The starting design was a 64-residue minibinder that laid two helices against its target, a Mycobacteriaceae response regulator containing a CheY-like receiver domain and an HTH DNA-binding domain. The sequence shown may cover only one domain.

Target: MRCLIVDDSAVFVHAACHLLEHQGVTVVGVASTSEEASLRFAELRPDVTLVDVEFGDESGFDVAEQLHAIAPSAPLILVSTHIADHFAEMIASSPSVGFITKSGLTAEAILDLLGGSVEPQDGDRH

Starting design: SKEREEKFLELSPELFRELSKETGDDKIETAAFSLLMFNFENEEEPIKTAKEIIEEATKIVANN

Predicted complex (target, then binder):
């Protein structure tokens, strides 16, 4: 699975790259601005994109709308240091497939939001 | 804070270097990541060491 991270936090990016790579998610790129995110998203065509909702001076919700306009079928996941309740209305109106707190990020959390359709756990018996 | 960010930029690689060579436990690694991010994001708390994070992560996994 090929992942793009849209976040301007160097601490989060470094830690997430280590975790996700070890858990079998390839981080194919990082973007720290909305312009870079659009360029890398179109170039890399990732399987999933993580978008920070509090992204420097920019809104991650606006970035998610921009990426969705480029490729409507490409899954977007919102991430934040805050729990979903702080952004409930904006998440609900976002084109994202879900939301993960930064501290709760795992490859499993990503896969679960992508529908888990390839994983035997989702509603499967043995 | 800029100073706090710089310290965490040094801590994060150290933490994952220690995790990858000694534990090999995906549950401990996941808990350590969560603790690292929670400590970074909670500016009121003192900065934990890699050793402290691994110890806490190990306790969390062992107690669950």
């Amino acid at each position: 699975m090929r992942c793009l991270i849209v976040d301007d936090s160097a601490v989060f990016v470094h830690a997430a790259c280590h975790l996700l790579e070890h858990q079998g998610v390839t981080v194919v790129g990082v973007a720290s601005t909305s312009e870079e995110a659009s360029l890398r998203f179109a170039e890399l065509r990732p399987d999933v994109t993580l978008v920070d909702v509090e992204f420097g001076d920019e809104s991650g919700f606006d970035v998610a709308e921009q990426l969705h306009a480029i490729a409507p079928s490409a899954p977007l996941i919102l991430v934040s240091t805050h729990i979903a309740d702080h952004f409930a209305e904006m998440i609900a109106s976002s084109p994202s497939v879900g939301f993960i707190t930064k501290s709760g990020l795992t490859a499993e959390a990503i896969l679960d939001l992508l529908g888990g359709s390839v994983e035997p756990q989702d509603g499967d018996r043995h | 804070s800029k100073e706090r960010e710089e310290k965490f930029l040094e801590l994060s690689p150290e933490l994952f270097r220690e995790l990858s060579k000694e534990t090999g436990d995906d549950k401990i690694e996941t808990a350590a990541f969560s603790l690292l991010m929670f400590n970074f994001e909670n500016e009121e708390e003192p900065i934990k060491t890699a050793k402290e994070i691994i110890e806490e992560a190990t306790k969390i996994v062992a107690n669950n």

All structures and outcomes described here were predicted by computation, and none was measured.

On the binder's first helix, Phe8 and Leu9 gathered around target Val11, while Phe16 lay farther along the same target helix. On its second, Phe33 and Met37 covered a largely hydrophobic patch, flanked by hydrogen bonds from Glu29, Thr30 and Ser34. Each step edited the template, meaning the best design so far.

## Step 1: Positions 9 and 33

L9F changed a leucine touching target Ala10 and Val11, and F33M replaced a ring lying on target Ala15, Ala16, Leu19 and Leu105. The variant scored far below the template and could not be placed reliably. Crowding at position 9 or loss of the broad aromatic face at 33 may have been responsible.

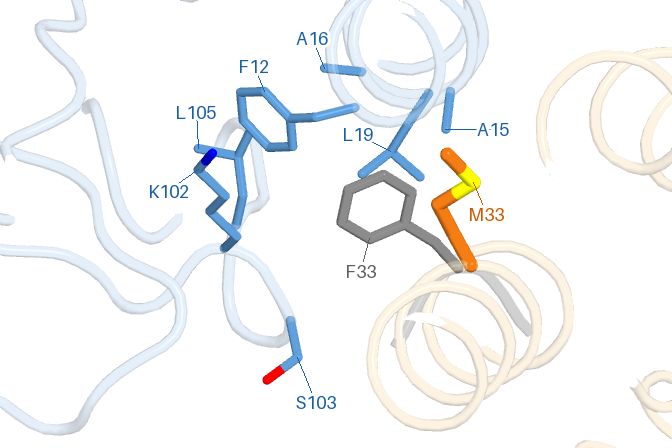
F33M is overlaid on the template's pose near target Ala15, Ala16, Leu19 and Leu105, with the old side chain gray, the new one orange and target residues blue. The close-ups each come from a single predicted structure, whose polar contacts are dashed; the text goes by what most predictions agree on, which may be fewer bonds.

## Step 2: Positions 29 and 40

E29S removed a glutamate hydrogen-bonded to target His22, while F40L replaced a ring resting on target Val11. The calculation disfavored the pair and left its position uncertain. Both side chains became smaller and may have fallen short of their partners.

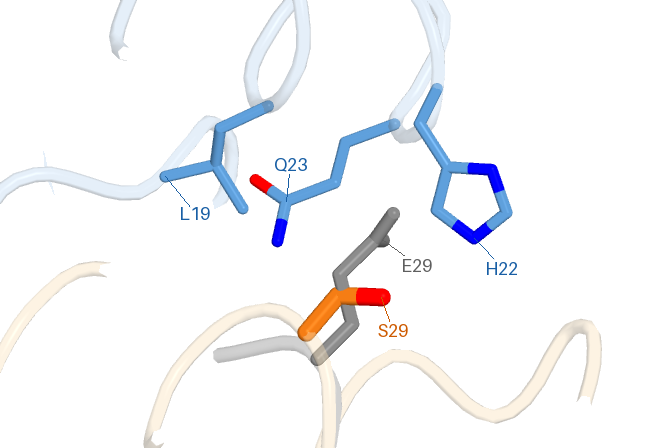
E29S is shown with target Leu19, His22 and Gln23.

## Step 3: Positions 26 and 29

Binder Asp26 grazed target His22, the hydrogen-bond partner of Glu29. Editing both, as D26Y and E29N, put the design far below the template. No dependable complex emerged to show whether the added bulk or the two lost charges mattered.

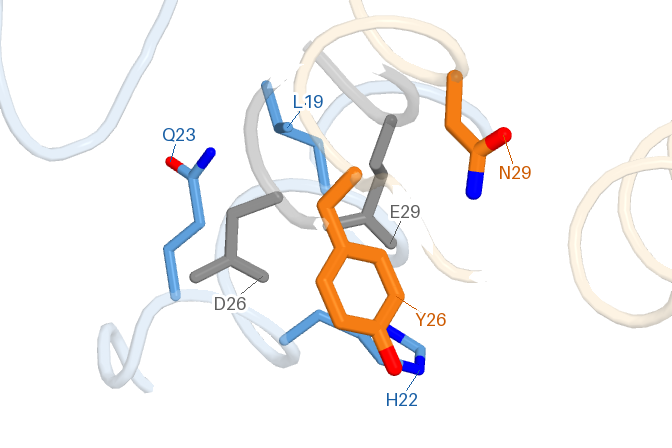
D26Y and E29N appear beside target Leu19, His22 and Gln23.

## Step 4: Positions 16 and 40

F16L shrank the side chain covering target Ala15, His18 and Leu19, and F40Y added a hydroxyl to the ring on target Val11. This pair was strongly disfavored, with no settled binding mode. Leucine may have covered the target helix less fully, although neither edit was isolated.

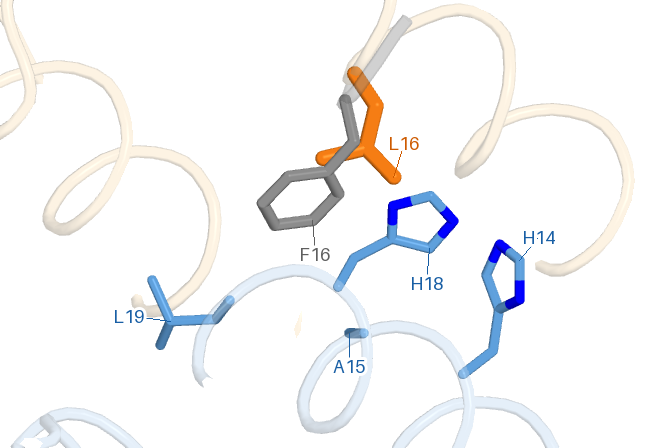
F16L is shown against target His14, Ala15, His18 and Leu19.

## Step 5: Positions 8 and 29

F8M replaced another ring on target Val11, and E29W exchanged the glutamate at target His22 for an indole. The result scored far below the template. Its placement was too uncertain for contacts to explain the loss.

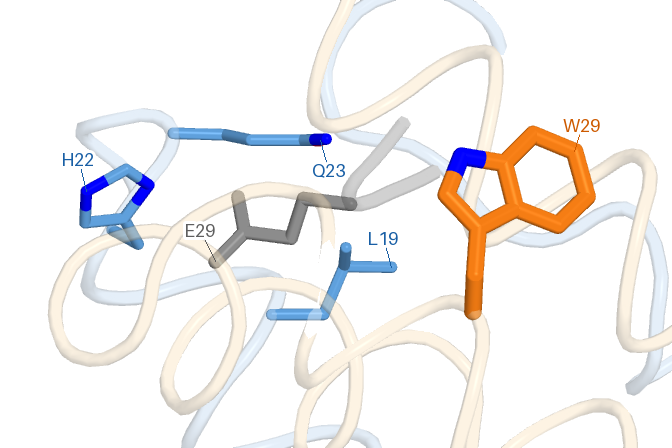
E29W is laid onto the template's pose beside target Leu19, His22 and Gln23.

## Step 6: Positions 5 and 16

E5L altered a residue at the fringe of target Ala10 and Val11, while F16N removed the ring over target Ala15, His18 and Leu19. The calculation strongly disfavored the variant and found no convincing arrangement. A small polar amide was probably a poor cover for that surface.

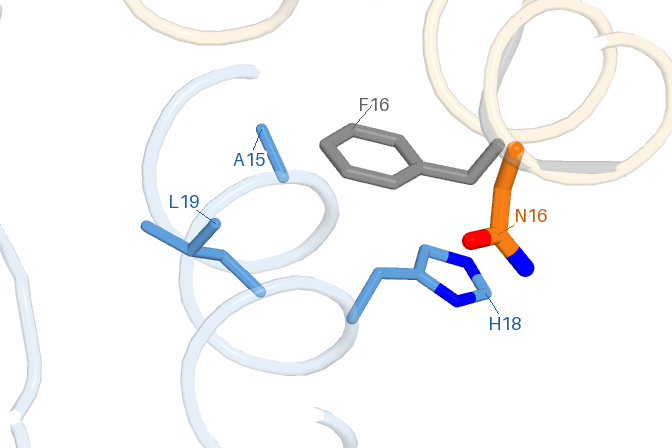
F16N is superimposed on the template's pose near target Ala15, His18 and Leu19.

## Step 7: Positions 9 and 38

L9H replaced the leucine on target Ala10 and Val11, and F38W enlarged a ring that skimmed target Ser103. Together they scored far below the template, without a reliable pose. Histidine may have suited those nonpolar neighbors poorly, or tryptophan may have been too bulky.

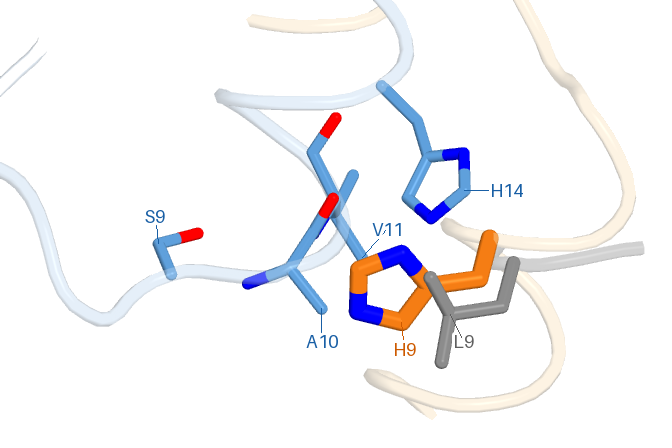
L9H is overlaid on the template's pose with target Ser9, Ala10, Val11 and His14.

## Step 8: Positions 29 and 37

E29K reversed the charge beside target His22, and M37I changed the methionine lying against target Phe12 and Ser103. The combination was heavily disfavored, and its docking remained unresolved. Isoleucine, branched near the backbone, perhaps lacked methionine's reach, though the charge reversal could also have contributed.

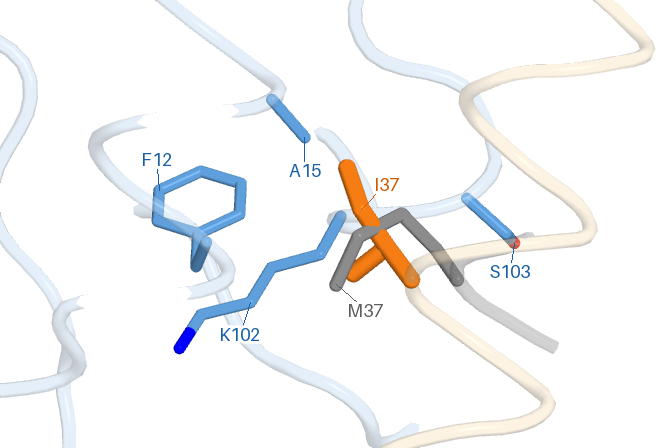
M37I is shown among target Phe12, Ala15, Lys102 and Ser103.

## Step 9: Position 13

P13K replaced a first-helix proline that made only glancing contact with target His18. This single edit scored far above the template and was carried forward.

Binder Lys13 now rested against target His14. Binder Leu9 traded target Val11 for His14, and binder Phe33 gained contact with target Ser103. Proline lacks the amide hydrogen needed for helical hydrogen bonding, so lysine probably helped both by regularizing the helix and by offering a long side chain for packing.

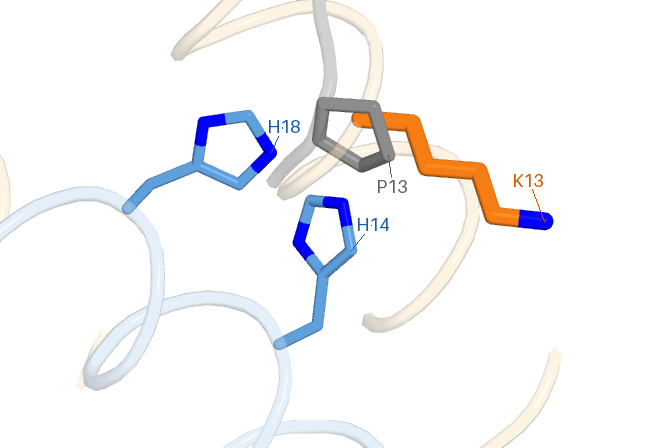
P13K is shown with target His14 and His18.

## Step 10: Positions 9 and 34

L9Y enlarged the leucine touching target Ala10 and His14, while S34H replaced a serine hydrogen-bonded to the backbone of target Ser103. The calculation strongly disfavored them.

Both new residues kept those contacts, and binder His34 also pressed against target Ser103 and Gly104. However, binder Glu29 lost contact with target Leu19, as did binder Phe33 with target Ser103. The extra bulk may have shifted the second helix.

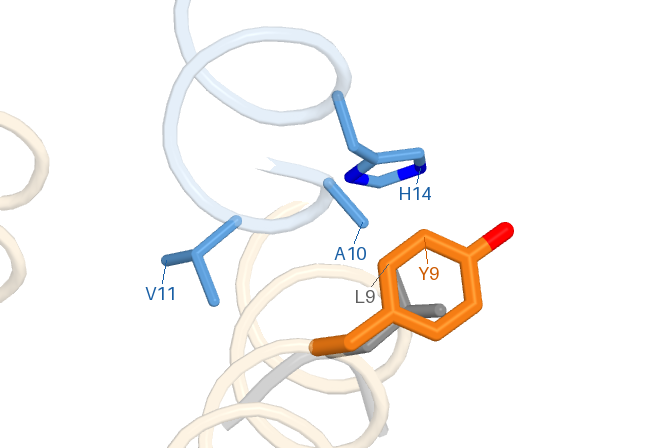
L9Y appears against target Ala10, Val11 and His14.

## Step 11: Positions 8 and 29

F8M and E29W were applied to the Lys13 template, where Phe8 touched target Val11 and Glu29 lay on target Leu19 while hydrogen-bonding to target His22. The variant scored far below it.

Binder Met8 kept the Val11 contact, and Trp29 spread over target His18, Leu19 and His22 without the hydrogen bond. Binder Phe33 lost contact with target Ser103. These modest changes did not clearly explain so large a drop.

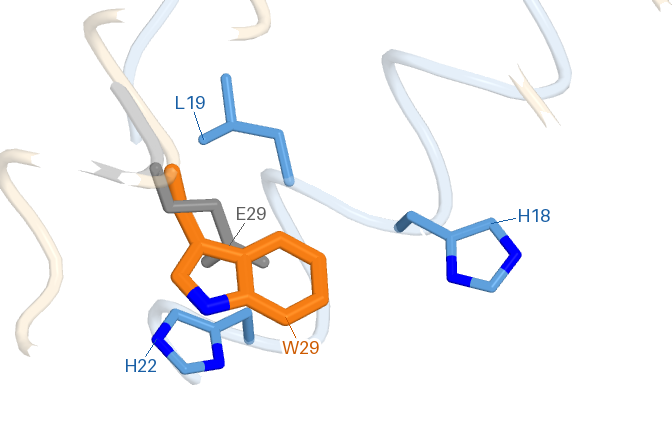
E29W is shown beside target His18, Leu19 and His22.

## Step 12: Positions 9 and 34

L9I reshaped the side chain on target Ala10 and His14, and S34Y replaced the serine bonded to the target's Ser103 backbone. The pair was strongly disfavored and yielded no trustworthy complex. As in step 10, position 34 may have lacked room for a ring, but Leu9 changed both times too.

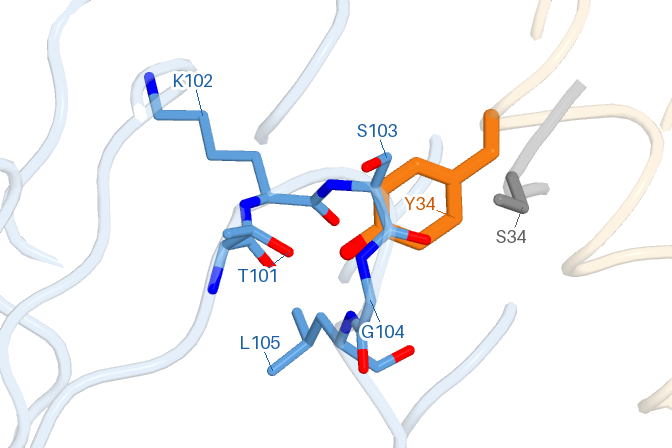
S34Y is laid onto the template's pose beside target Thr101 through Leu105.

## Step 13: Positions 13 and 16

K13T shortened the residue on target His14, and F16S removed the ring on target Ala15 and His18. This design fell far below the template, with no well-defined placement. Two small polar residues probably offered less packing surface and less support for the helix.

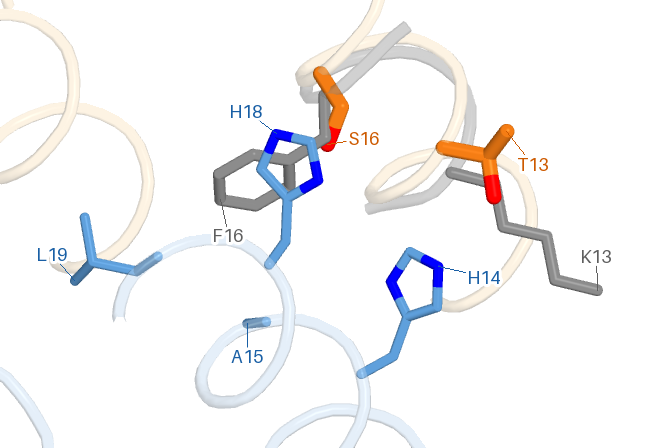
K13T and F16S appear with target His14, Ala15, His18 and Leu19.

## Step 14: Position 8

F8V alone replaced the phenylalanine on target Val11. The calculation strongly disfavored it and could not seat the binder with confidence. Valine was probably too short to reach its partner, and its branched shape also tends to suit helices poorly.

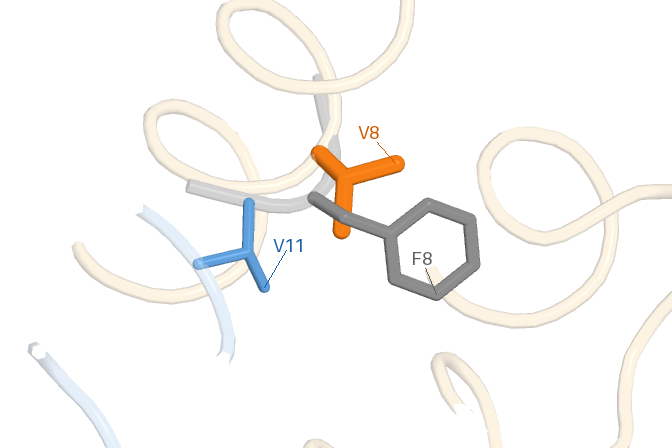
F8V is shown next to target Val11.

## Step 15: Positions 38 and 40

F38M replaced a ring lying against target Ser103, and F40Y extended the ring on target Val11. The variant scored above the template and took its place.

Binder Tyr40 kept that packing and added a hydrogen bond to target Ser9, whereas Met38 only brushed target Ser103. The new bond was a plausible source of the gain, although the edits were not separated. Tyrosine's acceptance here also pointed toward F16L as the liability in step 4.

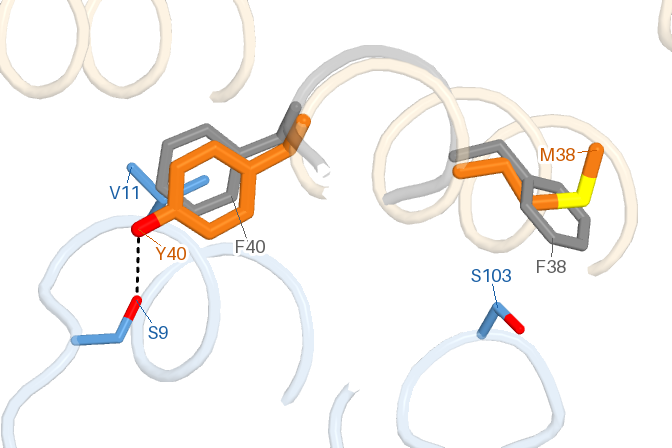
F38M and F40Y are shown with target Ser9, Val11 and Ser103.

## Step 16: Positions 29 and 38

E29W replaced the glutamate that touched target Leu19 and hydrogen-bonded to target His22, while M38K changed the methionine at the edge of target Ser103. The calculation favored the pair, and both edits entered the template.

Binder Trp29 lay on target Leu19 and His22, and Lys38 on target Ser103. New hydrogen bonds joined the binder's Gly24 backbone to target His22 and binder Asp26 to target Gln23, perhaps compensating for the lost glutamate. Given steps 5 and 11, any benefit of tryptophan seemed to depend on the surrounding sequence.

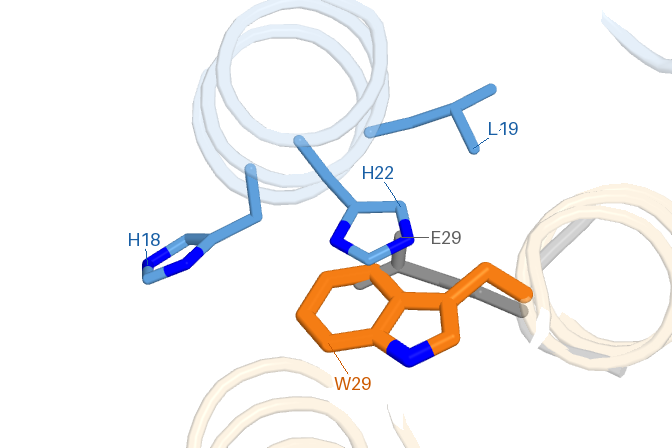
E29W appears with target His18, Leu19 and His22.

## Step 17: Positions 8 and 16

F8Y added a hydroxyl to the ring on target Val11, and F16Y did likewise over target Ala15 and His18. The variant scored about level with the template, which was retained. Both tyrosines kept the same partners without new hydrogen bonds, suggesting that the rings did the work.

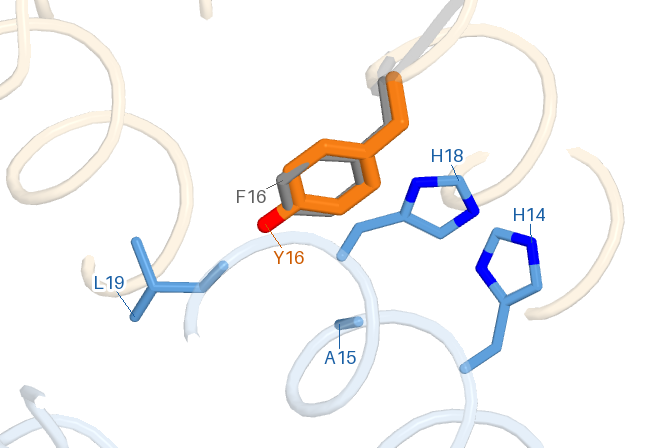
F16Y is shown against target His14, Ala15, His18 and Leu19.

## Step 18: Position 8

F8M, this time alone, replaced the ring on target Val11. The calculation had no clear preference, so the template stayed. Methionine maintained the contact, apparently having the reach that valine lacked. Its poor showing with E29W in steps 5 and 11 therefore probably reflected those earlier backgrounds.

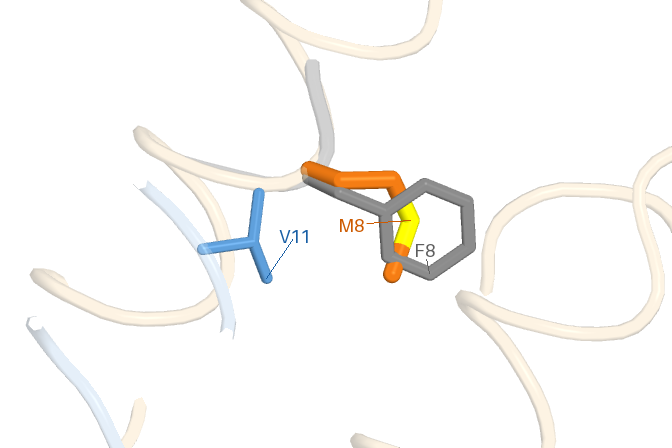
F8M is shown beside target Val11.

## What the predictions favored

The best design came from step 16 and carried P13K, E29W, F38K and F40Y relative to the start. It scored far above the starting design and had a confidently predicted interface.

Final design: SKEREEKFLELSKELFRELSKETGDDKIWTAAFSLLMKNYENEEEPIKTAKEIIEEATKIVANN

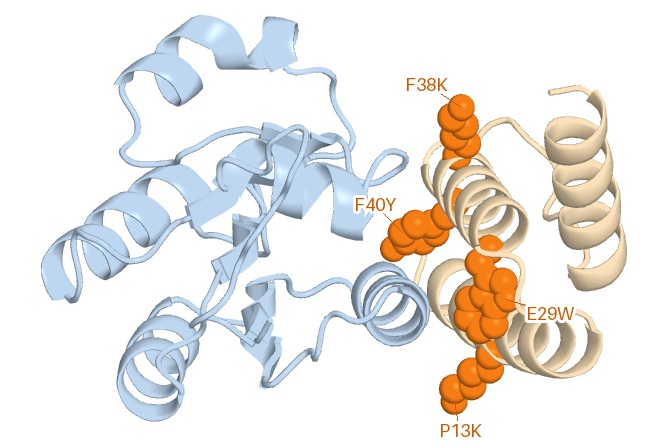
The final complex is shown with the target pale blue, the binder pale orange and side chains that differ from the start as orange spheres.

On the binder's first helix, the predictions favored an aromatic or long nonpolar residue at 8 against target Val11, leucine at 9, lysine rather than proline at 13 beside target His14, and an aromatic ring at 16 over target Ala15 and His18.

On the second, the favored design kept Phe33 and Met37 on the patch around target Phe12, with Thr30 and a small Ser34 hydrogen-bonding to target Gln23 and the Ser103 backbone. Binder Tyr40 supplied both packing and a bond to target Ser9, while Trp29 and Lys38 were favored together once Tyr40 was present.

The predictions argued against valine at 8 and, less certainly because the edits came in pairs, against replacing Leu9, Phe33 or Met37, shrinking position 16, or placing a ring at 34.